A minibinder against a YhcH/YjgK/YiaL family protein, step by step

The starting design is a 64-residue minibinder that lays three strands and their adjoining loops against its target, a YhcH/YjgK/YiaL family protein from Anaerobacterium chartisolvens. Every structure and outcome here comes from computational prediction, and none is measured in an experiment.

Target sequence: MDKIENAHLYYGMGERIAAGLKFLQQGNMAGMECGRYEIDGCEVYAVVSAYKSQIDEKALFEAHRNYIDIQYIAGGCERIGAAHIGLLKEAKEYDEANDFMLYEGTGDFFVAGQGTFAIFWPHDAHMPGMAEGKPQDVKKVVVKVRV

Starting binder sequence: MKKRIPIPEKNGKYAVLEVEQHDPMMWFGHLYLNGELIRYKRIYKPYYDETLKELLEEIKEAVQ

The two are predicted to dock like this:
């Protein structure tokens, strides 16, 4: 994970990743209306959302085979769990229609405050939206980048 | 986007299930009984209807 001010250091990871990061580097992500935004059709798109973080201790880790997640905290703070899928147990069969896999197990949690982004590759299972202390309001942008 | 699903009042009890989208694949469910938050639940897209049905059944039992 890194601060958005350093996003240019990650452009070399791919043109689609760079496009997603440049979208996030535009001003006023915190003020952007919730909804879906196409950056490059279905190849790169963003979803802006606002929610209250959760204390769900029975939450599972999720992963995606066909997309990279760039998760950006535009406002508020949350904890995000991460683990390599090889260290976890499959909880459900892969859902091809939704590109969605659930895993159970333990991982490492980090605190993501305003201006923080994290890149999750297909092998990076993640558990976002966890409360840091009490639940609080979070403004998030998730950029989906097709592999 | 937030969606509120009220449950008909019964025996002086009322409940609301709030569903808030986190990302394209996941929603947060918050279950309120008589205004008090009593349950958190993650709702994953492949299991959305199934999970919502389970939460609605739980709340119907709670207001009986």
């Amino acid at each position: 994970m890194d601060k958005i001010e350093n996003a240019h250091l990650y452009y070399g990871m791919g043109e689609r990743i760079a496009a997603g990061l440049k979208f996030l580097q535009q001003g006023n992500m915190a003020g952007m209306e919730c909804g879906r935004y196409e950056i490059d059709g279905c190849e790169v798109y963003a979803v802006v959302s606002a929610y209250k973080s959760q204390i769900d201790e029975k939450a599972l880790f999720e992963a995606h085979r066909n997309y990279i997640d760039i998760q950006y905290i535009a406002g508020g703070c949350e904890r995000i769990g991460a683990a390599h899928i090889g260290l976890l147990k499959e909880a459900k069969e892969y859902d091809e229609a939704n590109d969605f896999m659930l895993y159970e197990g333990t991982g490492d949690f980090f605190v993501a405050g305003q201006g923080t982004f994290a890149i999750f590759w297909p092998h990076d299972a993640h558990m976002p939206g966890m409360a840091e202390g009490k639940p609080q309001d979070v403004k998030k942008v998730v950029v989906k980048v097709r592999v | 986007m937030k969606k509120r699903i009220p449950i008909p009042e019964k025996n002086g009890k009322y409940a609301v299930l709030e569903v808030e989208q986190h990302d394209p694949m996941m929603w947060f469910g918050h279950l309120y009984l008589n205004g008090e938050l009593i349950r958190y639940k993650r709702i994953y897209k492949p299991y959305y209807d199934e999970t919502l049905k389970e939460l609605l059944e739980e709340i119907k039992e709670a207001v009986q």

The binder's second strand, carrying E20 and H22, runs beside target S49 and Y51. Binder F28 on the third strand also meets target Y51, while the fourth strand passes target Q54 and D56. Binder M25, Y44 and P46 gather around target F100. Edits always refer to the binder, and each step is made on, and compared with, the best design so far.

Does E20D together with Y44G do anything to predicted binding? Yes, it weakens it greatly, and both edits are dropped. On the second strand, binder E20 lies against target Y51 and hydrogen-bonds to the backbone of target K52. On the fourth, binder Y44 bonds to the backbone of target L60 and rests against target F100 and L102. Aspartate shortens one side chain and glycine removes the other. The variant has no reliable placement on the target, and neither edit can be blamed alone.

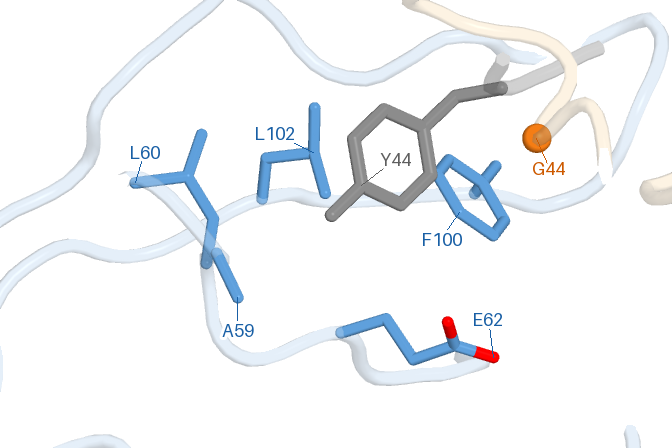
Y44G beside target L60, F100 and L102, with the old side chain in gray, the new one in orange and target residues in blue. Only one of the repeated predictions is pictured each time, with dashes for its possible hydrogen bonds; the description keeps to bonds found in a majority of the models.

Does P46L raise, lower or preserve predicted binding? It preserves it, and the proline stays. Binder P46 sits in a loop against target D95, N98 and F100. Leucine keeps D95 and F100, gives up N98, reaches L102 and K92, and makes a backbone hydrogen bond to K92. Elsewhere, binder Y44 and Y47 gain contact with target L60, while binder D23 and P24 lose target V142 and V47. The site appears to accept another nonpolar side chain, with gains and losses roughly cancelling.

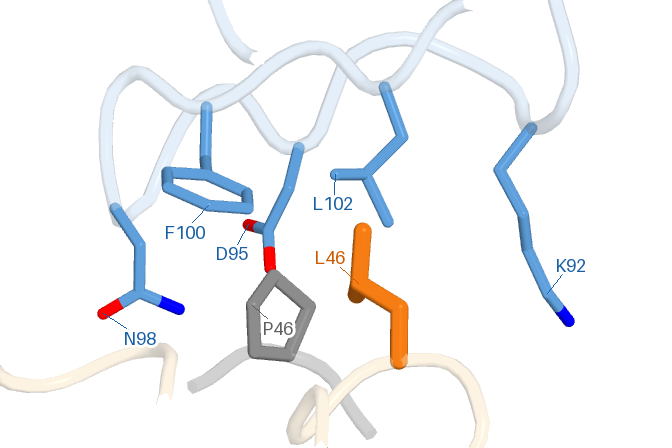
P46L with target K92, D95, N98, F100 and L102.

Is the variant with F28L and K45N predicted to be a tighter or a looser binder? Much looser, so it is set aside. Binder F28 presses its ring against target Y51, Q54 and G129, and the loop residue K45 lies along target N98. Leucine takes away the flat aromatic face, and asparagine takes away length and charge. No dependable complex emerges, so there are no new contacts to show which loss matters more.

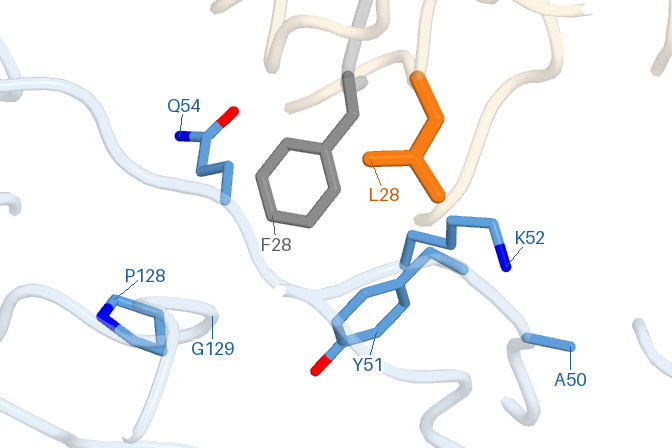
F28L near target Y51, Q54 and G129.

Is it correct to say that Y40F outperforms the best design so far in predicted binding? It is, and the edit is carried forward. Binder Y40, on the fourth strand, touches target Q54, and phenylalanine touches both Q54 and D56. Nearby, binder R42 forms a salt bridge with target D56 and binder H30 gains a hydrogen bond to target Q54, though a few contacts elsewhere lapse. The tyrosine hydroxyl has no bonding partner on the target, so removing it may let the ring and its neighbours settle more favorably.

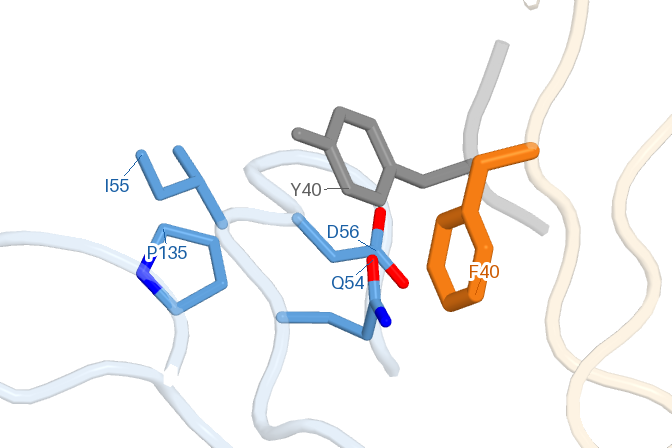
Y40F beside target Q54, I55 and D56.

How does Y44F affect how well the binder is predicted to recognise the target? Recognition suffers, and the tyrosine is kept. The new ring still lies against target F100 and L102 and also touches L60, but it cannot make the hydrogen bond to the L60 backbone. Binder R42 rearranges too, trading its bond to the backbone of target P128 for bonds to those of K58 and L60. The chemical change is the same as at position 40, but this hydroxyl has a partner, which probably explains the cost of removing it.

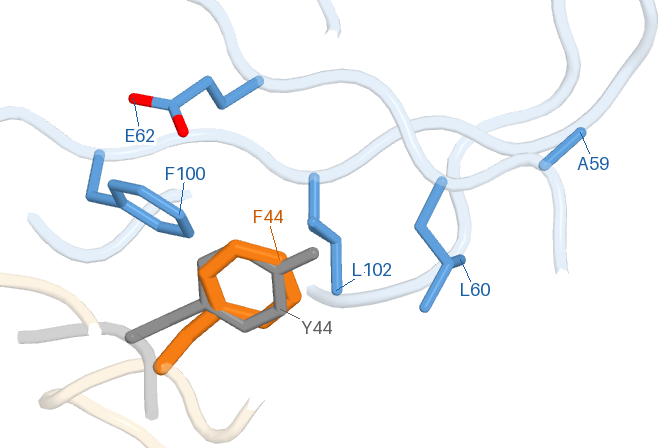
Y44F among target L60, F100 and L102.

What happens to predicted binding if H22I is introduced? It increases, and the edit joins Y40F in the best design so far. Binder H22 hydrogen-bonds to target Y51 and K140 and lies against both, as well as P128. Isoleucine keeps only the contact with Y51 and the backbone bond to target S49, while binder M26 now meets target P128 and binder F28 regains target G129. A branched, nonpolar side chain suits a strand and may fit the tyrosine better. The histidine's hydrogen bonds perhaps do not repay the cost of burying polar atoms.

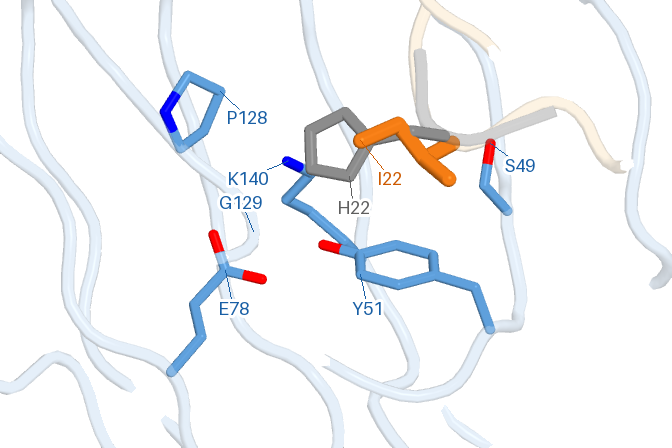
H22I with target S49, Y51, P128 and K140.

Does pairing D23E with F40L change predicted binding at all? Yes, it weakens it severely, and neither edit is kept. Binder D23, on the second strand, touches target V142 and sits near the like charge of target E62. Glutamate might push that charge closer, while leucine removes the binder ring that covers target Q54 and D56. Either could be harmful, but the variant finds no trustworthy pose and the two effects cannot be separated.

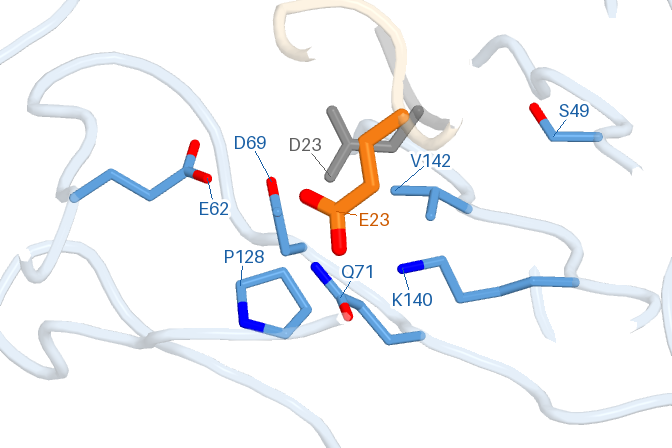
D23E near target E62, K140 and V142, with the variant laid onto the earlier design's pose.

Is predicted binding raised, lowered or preserved by F28S? It is lowered sharply, so the phenylalanine remains. Its ring spans target Y51, Q54 and G129, whereas the small, polar serine makes no lasting contact with the target. Binder D23 also slips off target V142. This lone edit suggests that the ring fills an important space. It also makes F28L a plausible contributor to the earlier loss with K45N, without proving it.

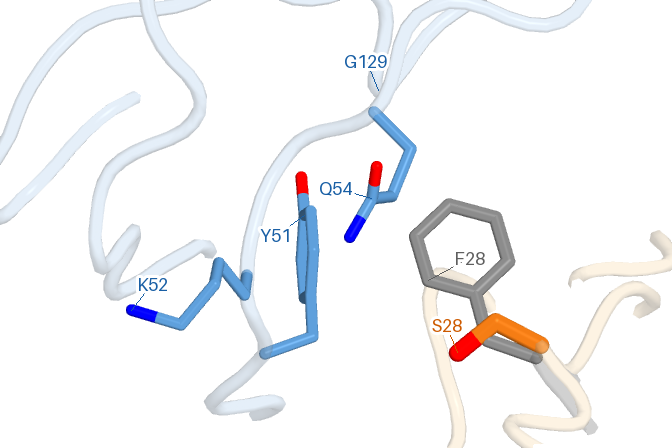
F28S facing target Y51, K52, Q54 and G129.

Should the P46G variant be expected to bind more tightly or more loosely? Far more loosely, and it is discarded. Where the binder's proline sits firmly against target D95, N98 and F100, glycine only grazes D95 and N98 and leaves F100. Binder Y44 picks up target L60, evidently without making up the difference. Added loop flexibility may play a part, but leucine also lacks proline's ring and is tolerated, so lost nonpolar bulk is the likelier cause.

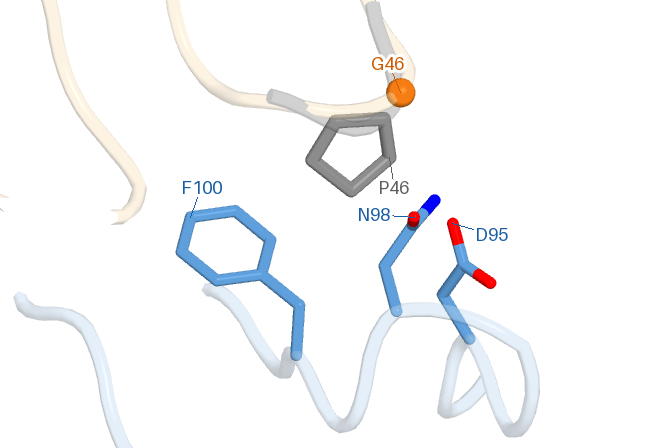
P46G beside target D95, N98 and F100.

Would it be correct to expect P46N to outperform the best design so far? No, it is predicted to underperform by a wide margin, and proline stays. Asparagine still reaches target D95 and F100 but loses N98, and a new backbone bond from binder I22 to target K140 does not rescue it. Asparagine is close to leucine in size, so filling the space seems insufficient. The face of target F100 appears to prefer hydrocarbon to a polar amide.

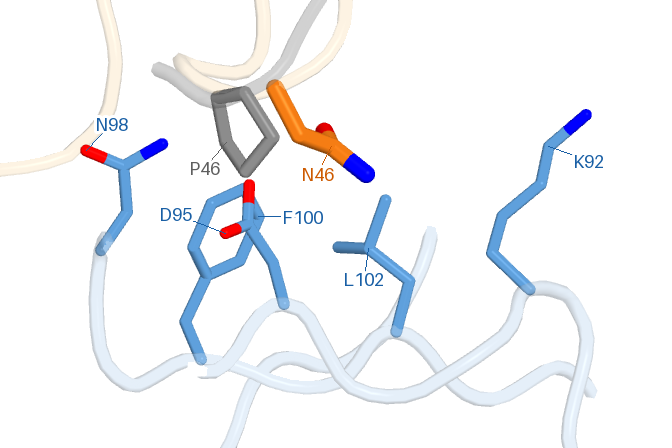
P46N with target D95, N98, F100 and L102.

What is the predicted effect of M26E on recognition of the target? Recognition suffers badly, and the methionine is retained. Binder M26, on the third strand, rests on target P128. Glutamate loses that nonpolar contact and ends up near the negative charge of target E62, and the binder adopts a different pose. Repulsion and lost packing are both reasonable explanations, especially as binder D23 already places an acid near that target residue.

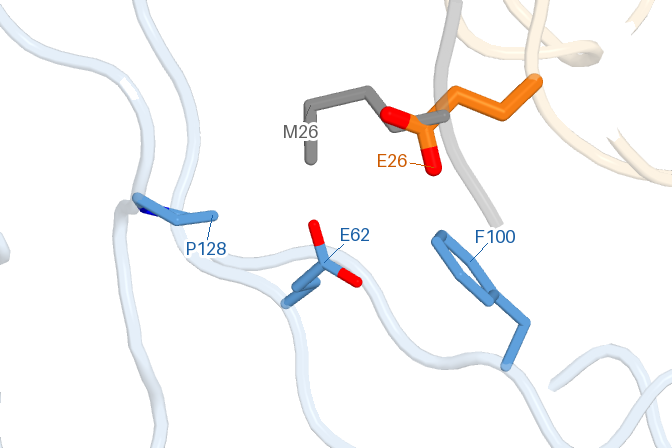
M26E near target E62, F100 and P128.

If E20V and H30R are introduced together, what happens to predicted binding? It increases, and both edits are carried forward. Binder V20 touches target Y51 just as the glutamate does, but with an uncharged side chain suited to a strand. On the third strand, R30 keeps the histidine's hydrogen bond to target Q54, lies along target K52 and bonds to the backbones of K52 and S53. Binder F28 shifts from target Q54 to S53. Arginine's reach and multiple donors offer an attractive explanation, but neither edit is tested alone, so the credit belongs to the pair.

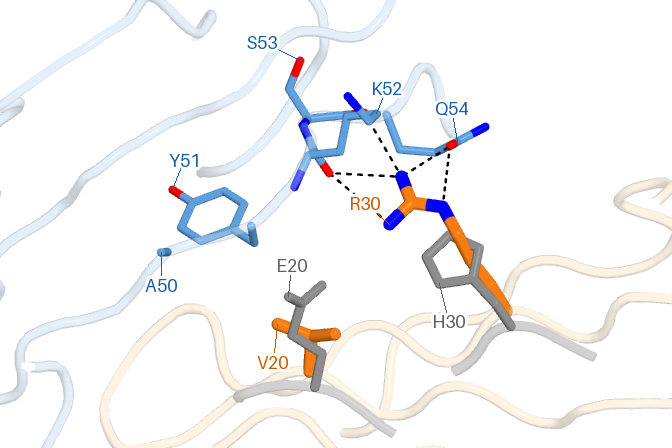
H30R and E20V along target Y51, K52, S53 and Q54.

Does Y14R do anything to predicted binding? Not really, it is neutral and is not adopted. Binder position 14 lies in a loop, where neither tyrosine nor arginine makes a steady contact with the target. Even a large change in chemistry can pass unnoticed away from the interface.

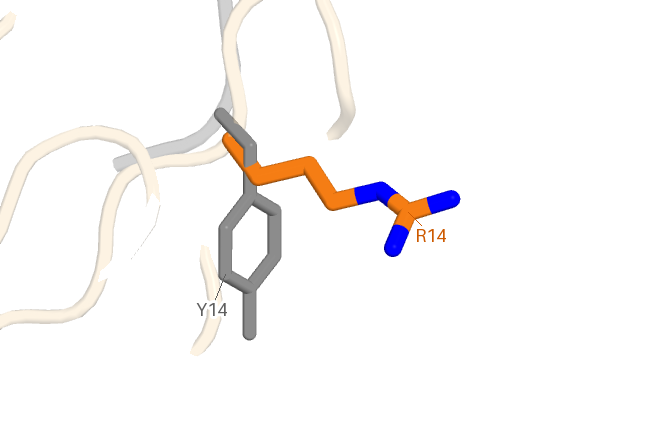
Y14R, with no target residue close enough to be drawn.

Do F40Y and P46G together raise, lower or preserve predicted binding? They lower it greatly and are left behind. The restored tyrosine touches target Q54 and D56, as phenylalanine does, while glycine again loses target F100 and scarcely reaches D95 and N98. Binder Q21 and R30 also lose hydrogen bonds to target S49 and S53, respectively. P46G alone causes a large drop in an earlier design and could account for this one, though undoing Y40F may contribute.

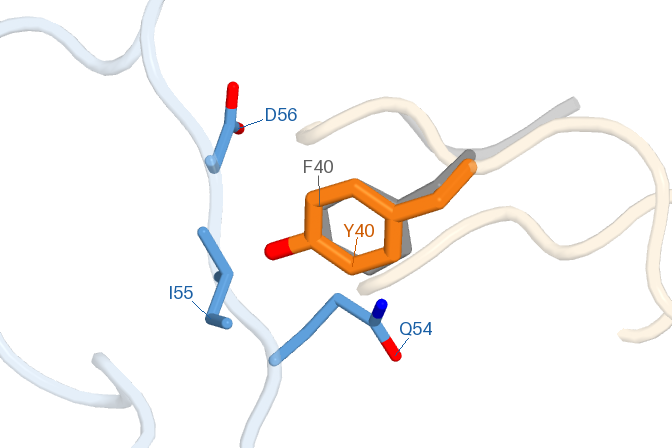
F40Y beside target Q54, I55 and D56.

With F28W and P46Y, is the modelled binding tighter or looser? Much looser, and neither edit survives. Binder F28 fits against target Y51, S53 and G129, and binder P46 against target D95, N98 and F100. Both replacements are larger, and no credible bound arrangement is found. Crowding is a possible cause, but it cannot be assigned to either site.

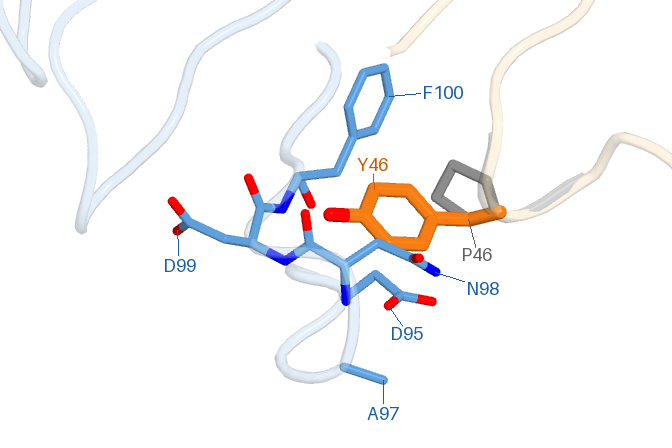
P46Y near target D95, N98 and F100, with the variant laid onto the earlier design's pose.

Is it correct that M25Q with P46G outperforms the best design so far? No, it is predicted to underperform, and the pair is dropped. The binder's loop residue M25 lies against target H64 and F100. Glutamine keeps F100 and hydrogen-bonds to target H64 and K144 and the backbones of N98 and D99, while glycine once more makes only faint contact. The loss is milder than in the other P46G variants, hinting that glutamine compensates in part, but M25Q is never tested alone.

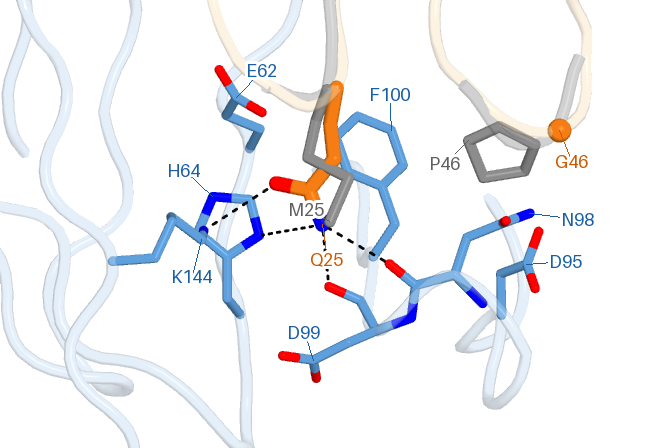
M25Q and P46G with target H64, D95, N98, D99, F100 and K144.

The best design overall carries E20V, H22I, H30R and Y40F. It is predicted to bind far better than the start, with a confidently modelled interface.

Final binder sequence: MKKRIPIPEKNGKYAVLEVVQIDPMMWFGRLYLNGELIRFKRIYKPYYDETLKELLEEIKEAVQ

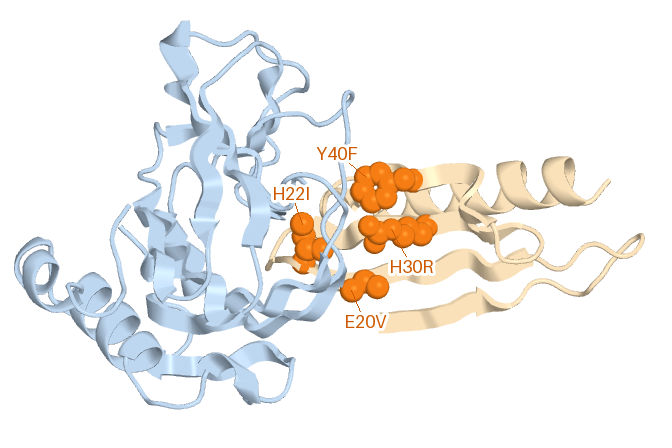
The whole final complex, with the target in pale blue, the binder in pale orange and the side chains that differ from the start as orange spheres.

For this target, the predictions favor nonpolar cover around target Y51 and P128, supplied by isoleucine at binder position 22, methionine at 26 and phenylalanine at 28. Along target K52 to D56, they favor phenylalanine over tyrosine at binder position 40, and arginine at 30 when accompanied by valine at 20. Around target F100, they favor tyrosine at binder position 44, whose hydroxyl reaches the target L60 backbone, and proline or leucine at 46. They argue against a small polar residue at binder position 28, glycine or asparagine at 46, and glutamate at 26, which brings another acid near target E62.